Side-chain swaps in a minibinder against acylphosphatase

The target is acylphosphatase from an Acidobacteriota bacterium.

Target sequence: MPREQRHIHIHGKVQGVGYRFFATRVARRLGLKGFIQNNRDGSVEATVEGEKSAIDEWIEELKEGPRYAEVTKIDQESKDFSGKLGDFDVKF

Starting binder sequence: HYNVDFEALSPEYQQMITEIRPQLQEYVGEEKAEELMDKTYEMVEQGVSPSEVMSTIITEVDKL

Every structure here, and every change in binding, is a computational estimate rather than a measurement.

Introduced into the starting design, I20E/L24Y produces a predicted loss in binding. Binder I20 rests against target F21, whereas E20 finds no steady partner. The new Y24 reaches that ring, but binder E19 loses some of its hold on target G18 and R20. A charge beside an aromatic ring is probably a poor trade for isoleucine. The starting sequence remains the working design.

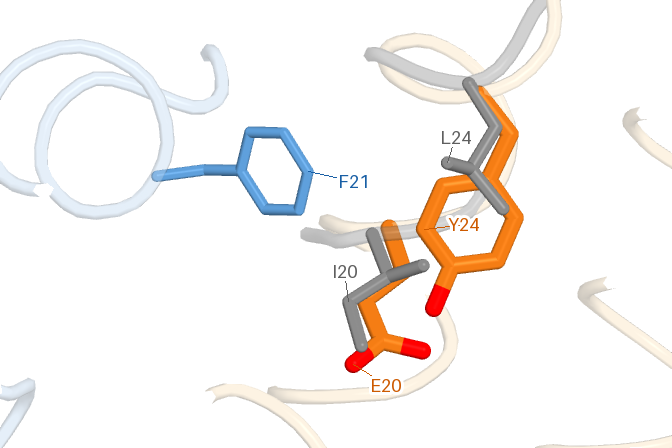
I20E/L24Y beside target F21, with old side chains in gray, new ones in orange and the target in blue. Only one of the repeated predictions is pictured each time, with dashes for its possible hydrogen bonds; the text follows the consensus of the predictions, so the two can differ.

Against the working design, Q15S/E19D is predicted to win on binding. Binder S15 keeps glutamine's contacts with target R20 and F92 and adds a backbone hydrogen bond to R20. D19 gives up glutamate's hydrogen bonds to the target backbone but retains the R20 salt bridge. Binder T18 and I57 now meet target G16 and F21, respectively, although some hydrogen bonding to target R28 lapses. Shorter side chains may let helix 1 sit closer. Both swaps carry forward.

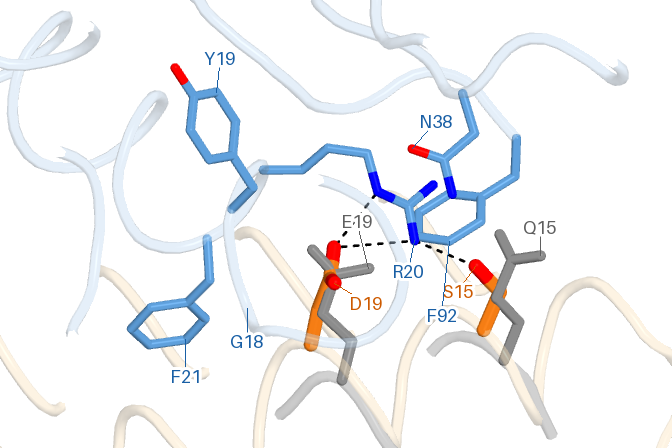
Q15S/E19D with target G18, R20, F21 and F92.

Incorporating E12D/I57E is expected to reduce affinity, and neither swap is kept. Binder D12 lies against target F92 as glutamate does, but E57 only grazes target F21, where isoleucine makes a nonpolar contact. Binder L24 and Y27 pick up contact with that ring without making up the difference. A carboxylate near F21 is again the likelier cause.

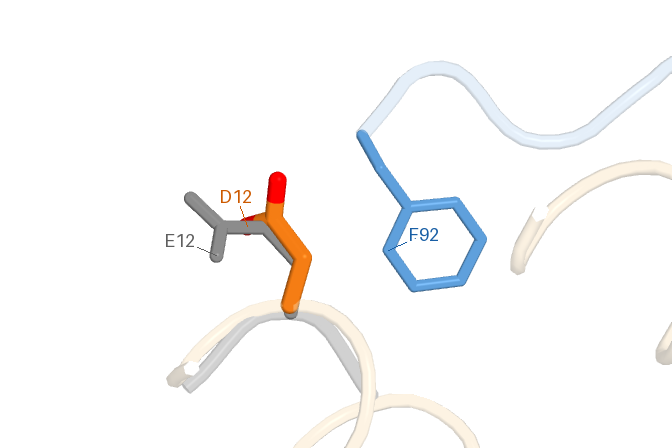
E12D next to target F92.

The S15E/Q23M/I58M variant's modelled engagement with the target fades sharply. Binder E15 exchanges serine's hydrogen bonds to target R20 for a salt bridge, M23 extends to target F22 and P66, and M58 touches the same residues as isoleucine. Binder I57 loses target F21. These contacts do not readily explain so large a drop, and the working design stands.

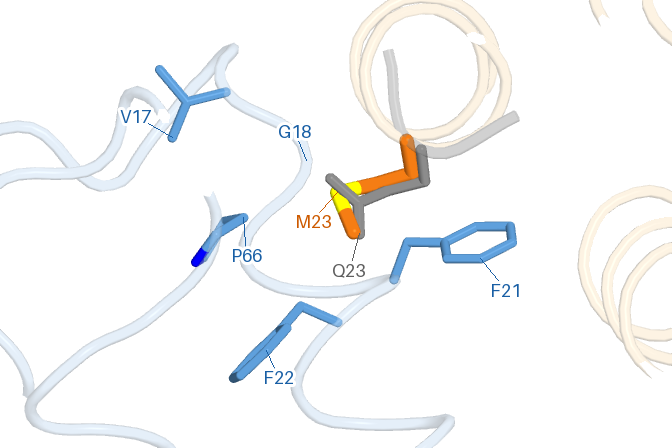
Q23M among target G18, F21, F22 and P66.

If T18N/V61Y is made, the binder is predicted to bind worse. N18 loosens threonine's contact with target G16, while Y61 lies against target F21 and R25, which valine only brushes. The loss at the glycine loop may outweigh that gain, or tyrosine may be too bulky. Both swaps are dropped.

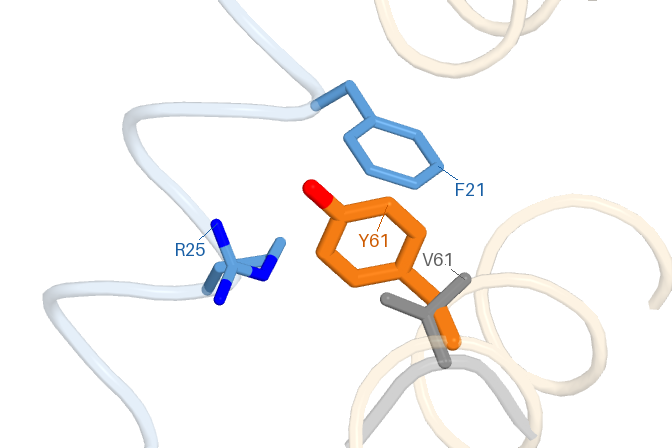
V61Y beside target F21 and R25.

Introduced into the working design, S51A/I58S produces a large computed loss in binding, and the binder can no longer be placed reliably. Alanine lacks the hydroxyl with which binder S51 can bond to the backbone of target V90. Serine is too small and polar to replace binder I58 against target F21, T24 and R25. Either removal could matter, and neither is kept.

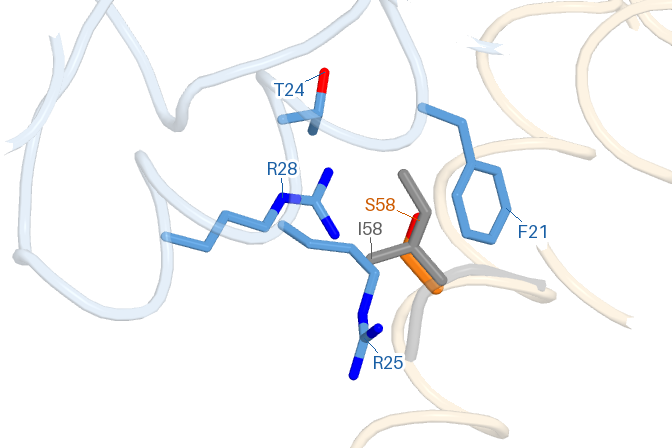
I58S laid onto the earlier pose, with target F21, T24, R25 and R28.

Against the working design, Q23M/S51K is predicted to lose heavily and is set aside. Binder M23 keeps target F21 but not G18, and K51 lies against target Y68 instead of bonding to the V90 backbone. Binder T18 also leaves target G16, and S15 loses its backbone hydrogen bond to target R20, suggesting that helix 1 is less well seated.

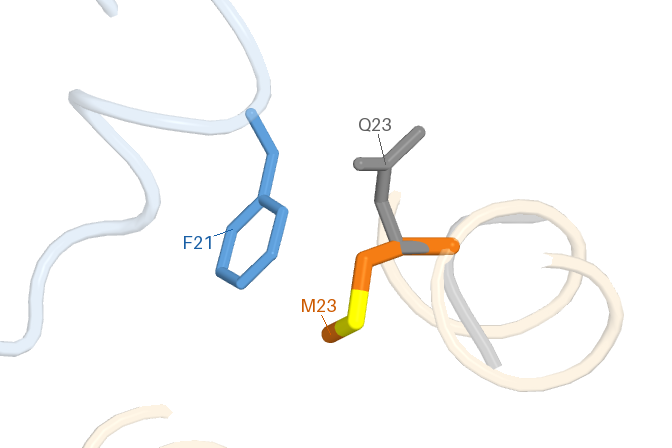
Q23M near target F21, with the old binder laid onto the new pose.

Incorporating M16L/D19E/Q23M is expected to reduce affinity. Binder L16 still meets target F92, E19 hydrogen bonds to the backbone of target Y19, R20 and F21, and M23 adds target F22 and P66. Yet the contacts that binder S15, T18 and I57 gained with Q15S/E19D disappear. The longer acid may make its own bonds at its neighbours' expense. The working design is unchanged.

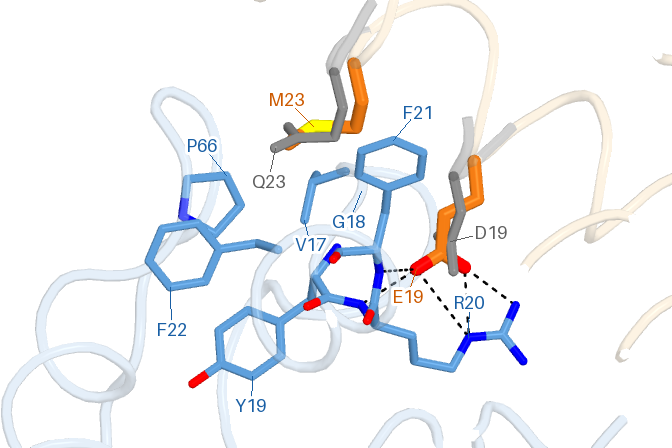
D19E/Q23M with target V17 through F22 and P66.

The V4I/P22V variant's modelled engagement intensifies. Binder position 4, in a loop, has no lasting target contact with either residue. V22 settles against target V17, which proline scarcely reaches; binder D19 gains a hydrogen bond to the backbone of target G18, and binder V61 meets target F21. Replacing a proline within helix 1 plausibly steadies the helix as well as adding contact, though its effect is not isolated. Both swaps join the working design.

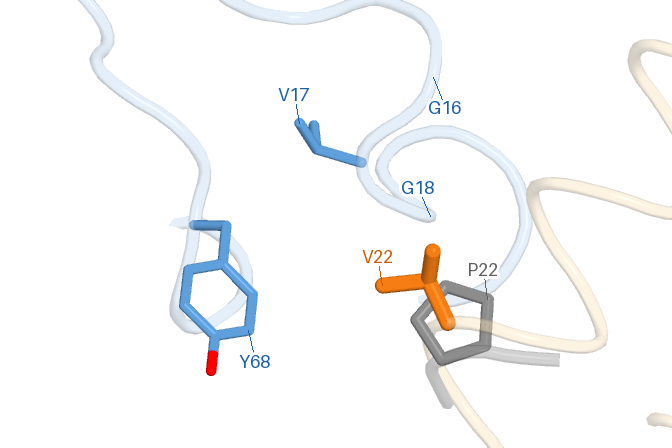
P22V beside target G16, V17, G18 and Y68.

If D19N/I20K is made, predicted binding is far worse, with no dependable model of the complex. Asparagine removes the charge that binder D19 pairs with target R20. Lysine puts a positive charge where binder I20 covers target F21, near that same arginine. Both look chemically unsuitable, and both are discarded.

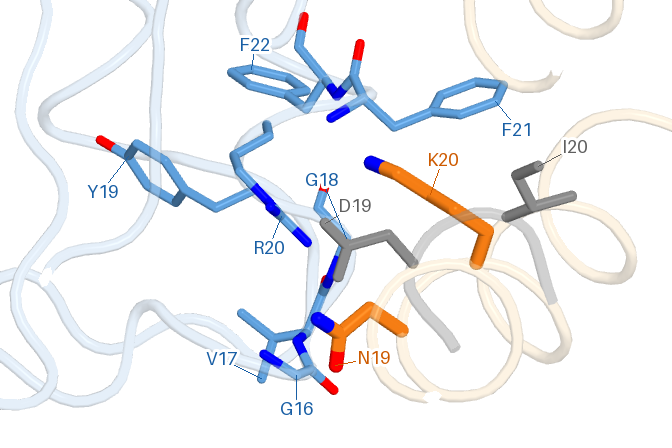
D19N/I20K laid onto the earlier pose, with target G18, R20 and F21.

Introduced into the working design, S15N/I20L/S55T produces a large predicted loss and is not retained. The original binder residues contact target R20, F21 and R28, respectively, but the variant's placement is too uncertain to assign new contacts. Since all three swaps are conservative, at least one of these sites may be sensitive to shape.

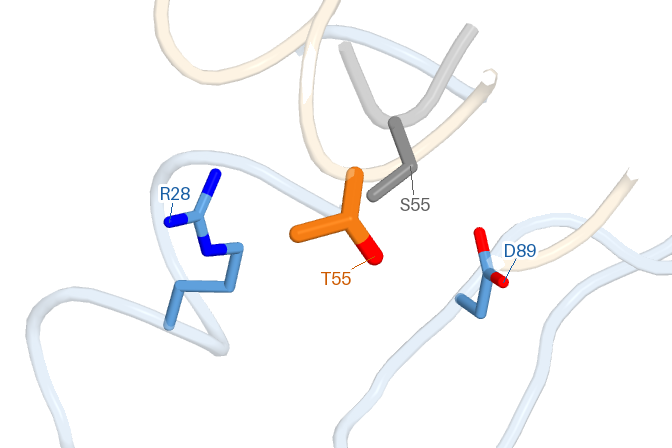
S55T with target R28 and D89.

Against the working design, E12D/Y27G/S51E is predicted to win. Binder D12 stays on target F92, and G27 removes a ring that only skims target P66. E51 gives up serine's bond to the target V90 backbone and sits at the fringe of D89, V90 and F92. Binder I58 also loses target R25, so the contacts do not explain the gain. All three swaps carry forward.

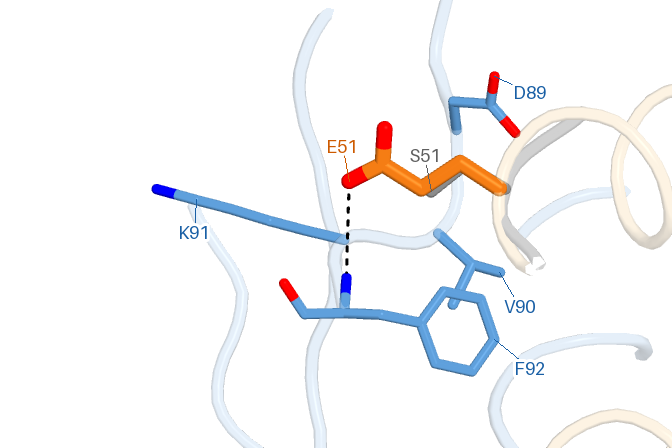
S51E near target D89, V90, K91 and F92.

Incorporating D12E/D19E is expected to reduce affinity greatly. Either acid at binder position 12 touches target F92. E19 preserves the salt bridge to target R20 but moves its backbone hydrogen bonding from G18 to R20 and F21, and binder T18 again leaves target G16. The extra methylene may hold the helix away from that loop. Both aspartates stay.

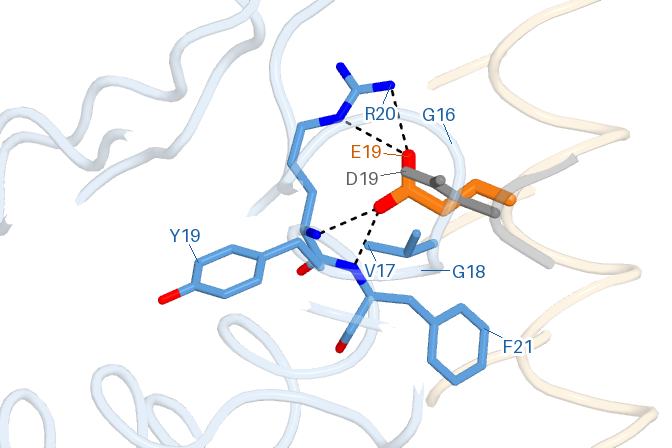
D19E alongside target G16 through F21.

The S15D/M16W/I58Y variant's computed engagement fades steeply, leaving no trustworthy bound arrangement. The swaps replace the serine that bonds to target R20 and install large rings where binder M16 meets target F92 and binder I58 meets target F21 and T24. Crowding is a reasonable guess, and none of the swaps is adopted.

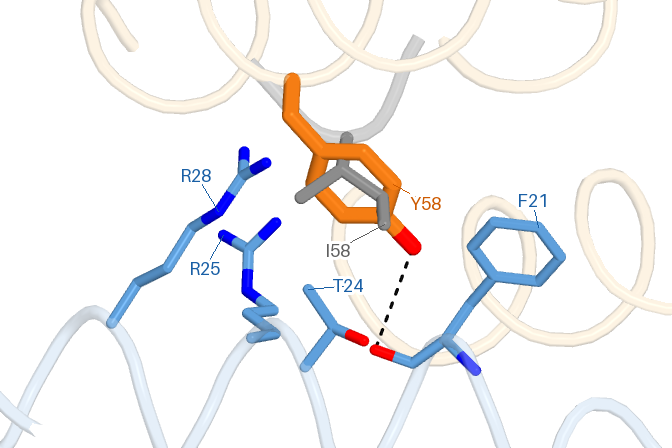
I58Y with target F21, T24, R25 and R28.

If D19E/T59W is made, the binder is predicted to bind much worse. It shifts on the target, leaving E19 with a glancing contact at target P66 in place of aspartate's bonds to G18 and R20. Binder W59 loses threonine's hydrogen bond to target R28 and finds no stable replacement. Either swap could drive the movement, and both are left behind.

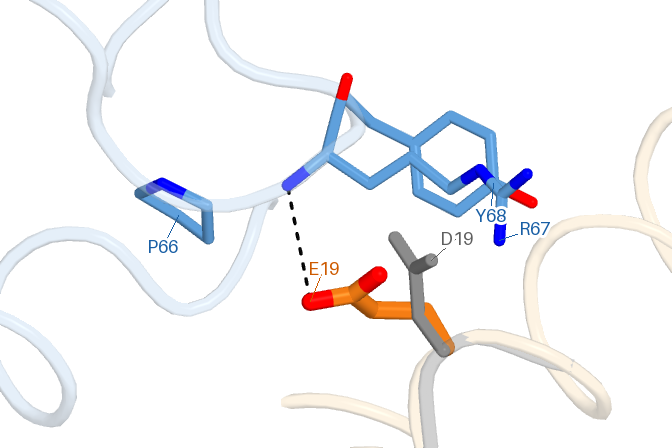
D19E near target P66, R67 and Y68, with the old binder laid onto the new pose.

Introduced into the working design, D19H/V22I produces a large computed loss, and the binding position becomes uncertain. Histidine cannot supply the negative charge that binder D19 offers target R20, while isoleucine enlarges the side chain facing target V17. The missing acid seems the stronger explanation, in line with D19N/I20K. Neither swap carries forward.

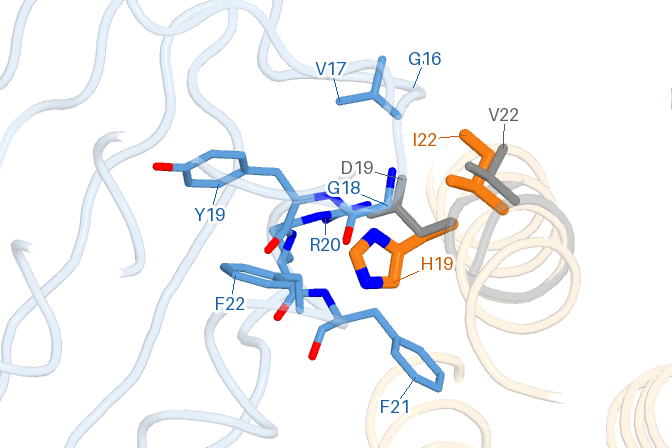
D19H/V22I laid onto the earlier pose, with target V17, G18 and R20.

Against the working design, E51V/I57Y is predicted to lose by a wide margin and is dropped. Binder V51 gains contact with target F92, Y57 stays on target F21, and binder I58 recovers target R25. The contacts alone give no reason for the loss, though tyrosine may fit poorly in the space isoleucine fills.

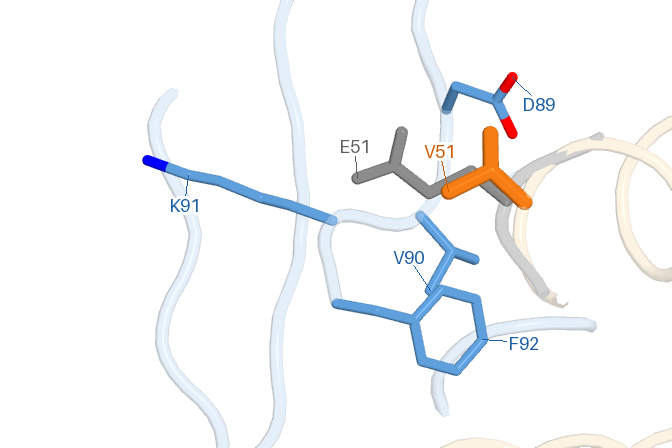
E51V beside target D89, V90, K91 and F92.

Incorporating D19E/I57V is expected to cut affinity sharply, so the working design holds. Binder E19 keeps its salt bridge but bonds to the backbone of target R20 rather than G18, and binder T18 once more loses target G16. V57 still touches target F21, while binder V61 no longer does. The pattern again suggests that the acid's length matters, although the smaller valine may contribute.

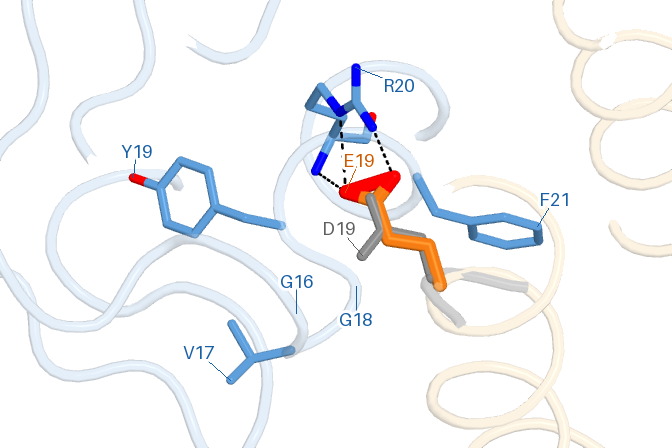
D19E with target G16, G18, R20 and F21.

The T18N/Q23E/I58W variant's predicted engagement falls far below that of the working design, and no bound geometry is credible. The swaps alter binder contacts at target G16, bring a charge beside target G18 and F21, and put a bulky indole where I58 fits against target F21 and T24. Any of these could be responsible, and none is kept.

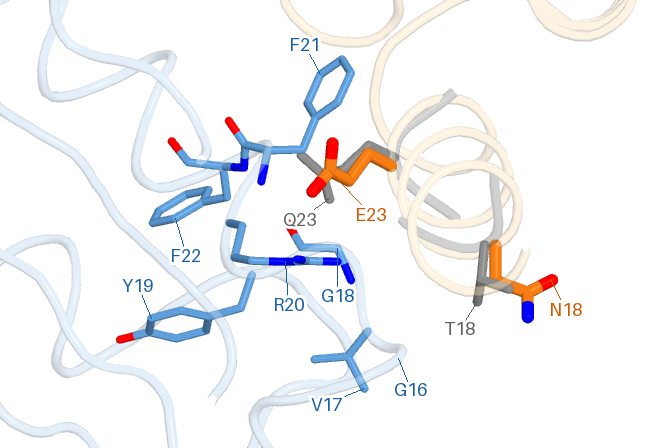
T18N/Q23E laid onto the earlier pose, with target G16, G18 and F21.

The best design overall carries V4I/E12D/Q15S/E19D/P22V/Y27G/S51E. It is predicted to bind far better than the start, and its interface is modelled with confidence.

Final binder sequence: HYNIDFEALSPDYQSMITDIRVQLQEGVGEEKAEELMDKTYEMVEQGVSPEEVMSTIITEVDKL

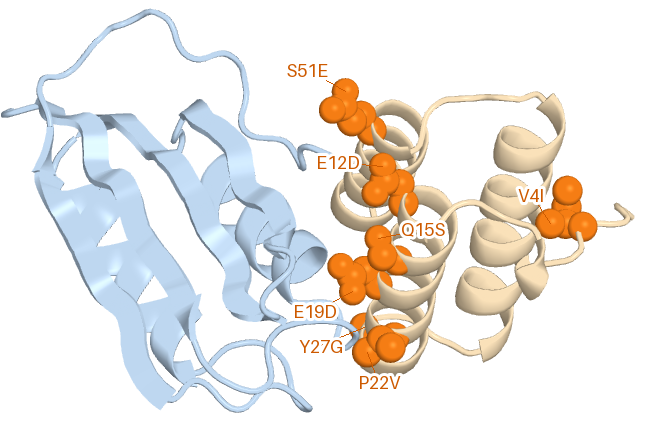
The whole final complex, with the target in pale blue, the binder in pale orange and side chains that differ from the start as orange spheres.

The predictions favor a short acid at binder position 19, pairing with target R20 and bonding to the G18 backbone, with a small hydrogen-bonding S15 nearby. Every design that replaces D19 with glutamate, asparagine or histidine fares worse, though always alongside other swaps. Binder T18, V22 and Q23 line the target's G16 to G18 loop, and E26 bonds to the backbone of target R67.

Around target F21, the predictions favor medium-sized nonpolar side chains, supplied by binder I20, M54, I57, I58 and V61. Binder D12, M16, P50 and M54 cover target F92. On helix 3, the hydroxyl-bearing S55 and T59 suit target R28, and the acidic D62 pairs with target R25.

The predictions disfavor designs that put charges or large rings around target F21, shrink binder I57 or I58, or place methionine at binder position 23. Extra contacts from one longer side chain are a poor guide here, and the preferred designs keep the target's glycine loop, R20 and F21 engaged together.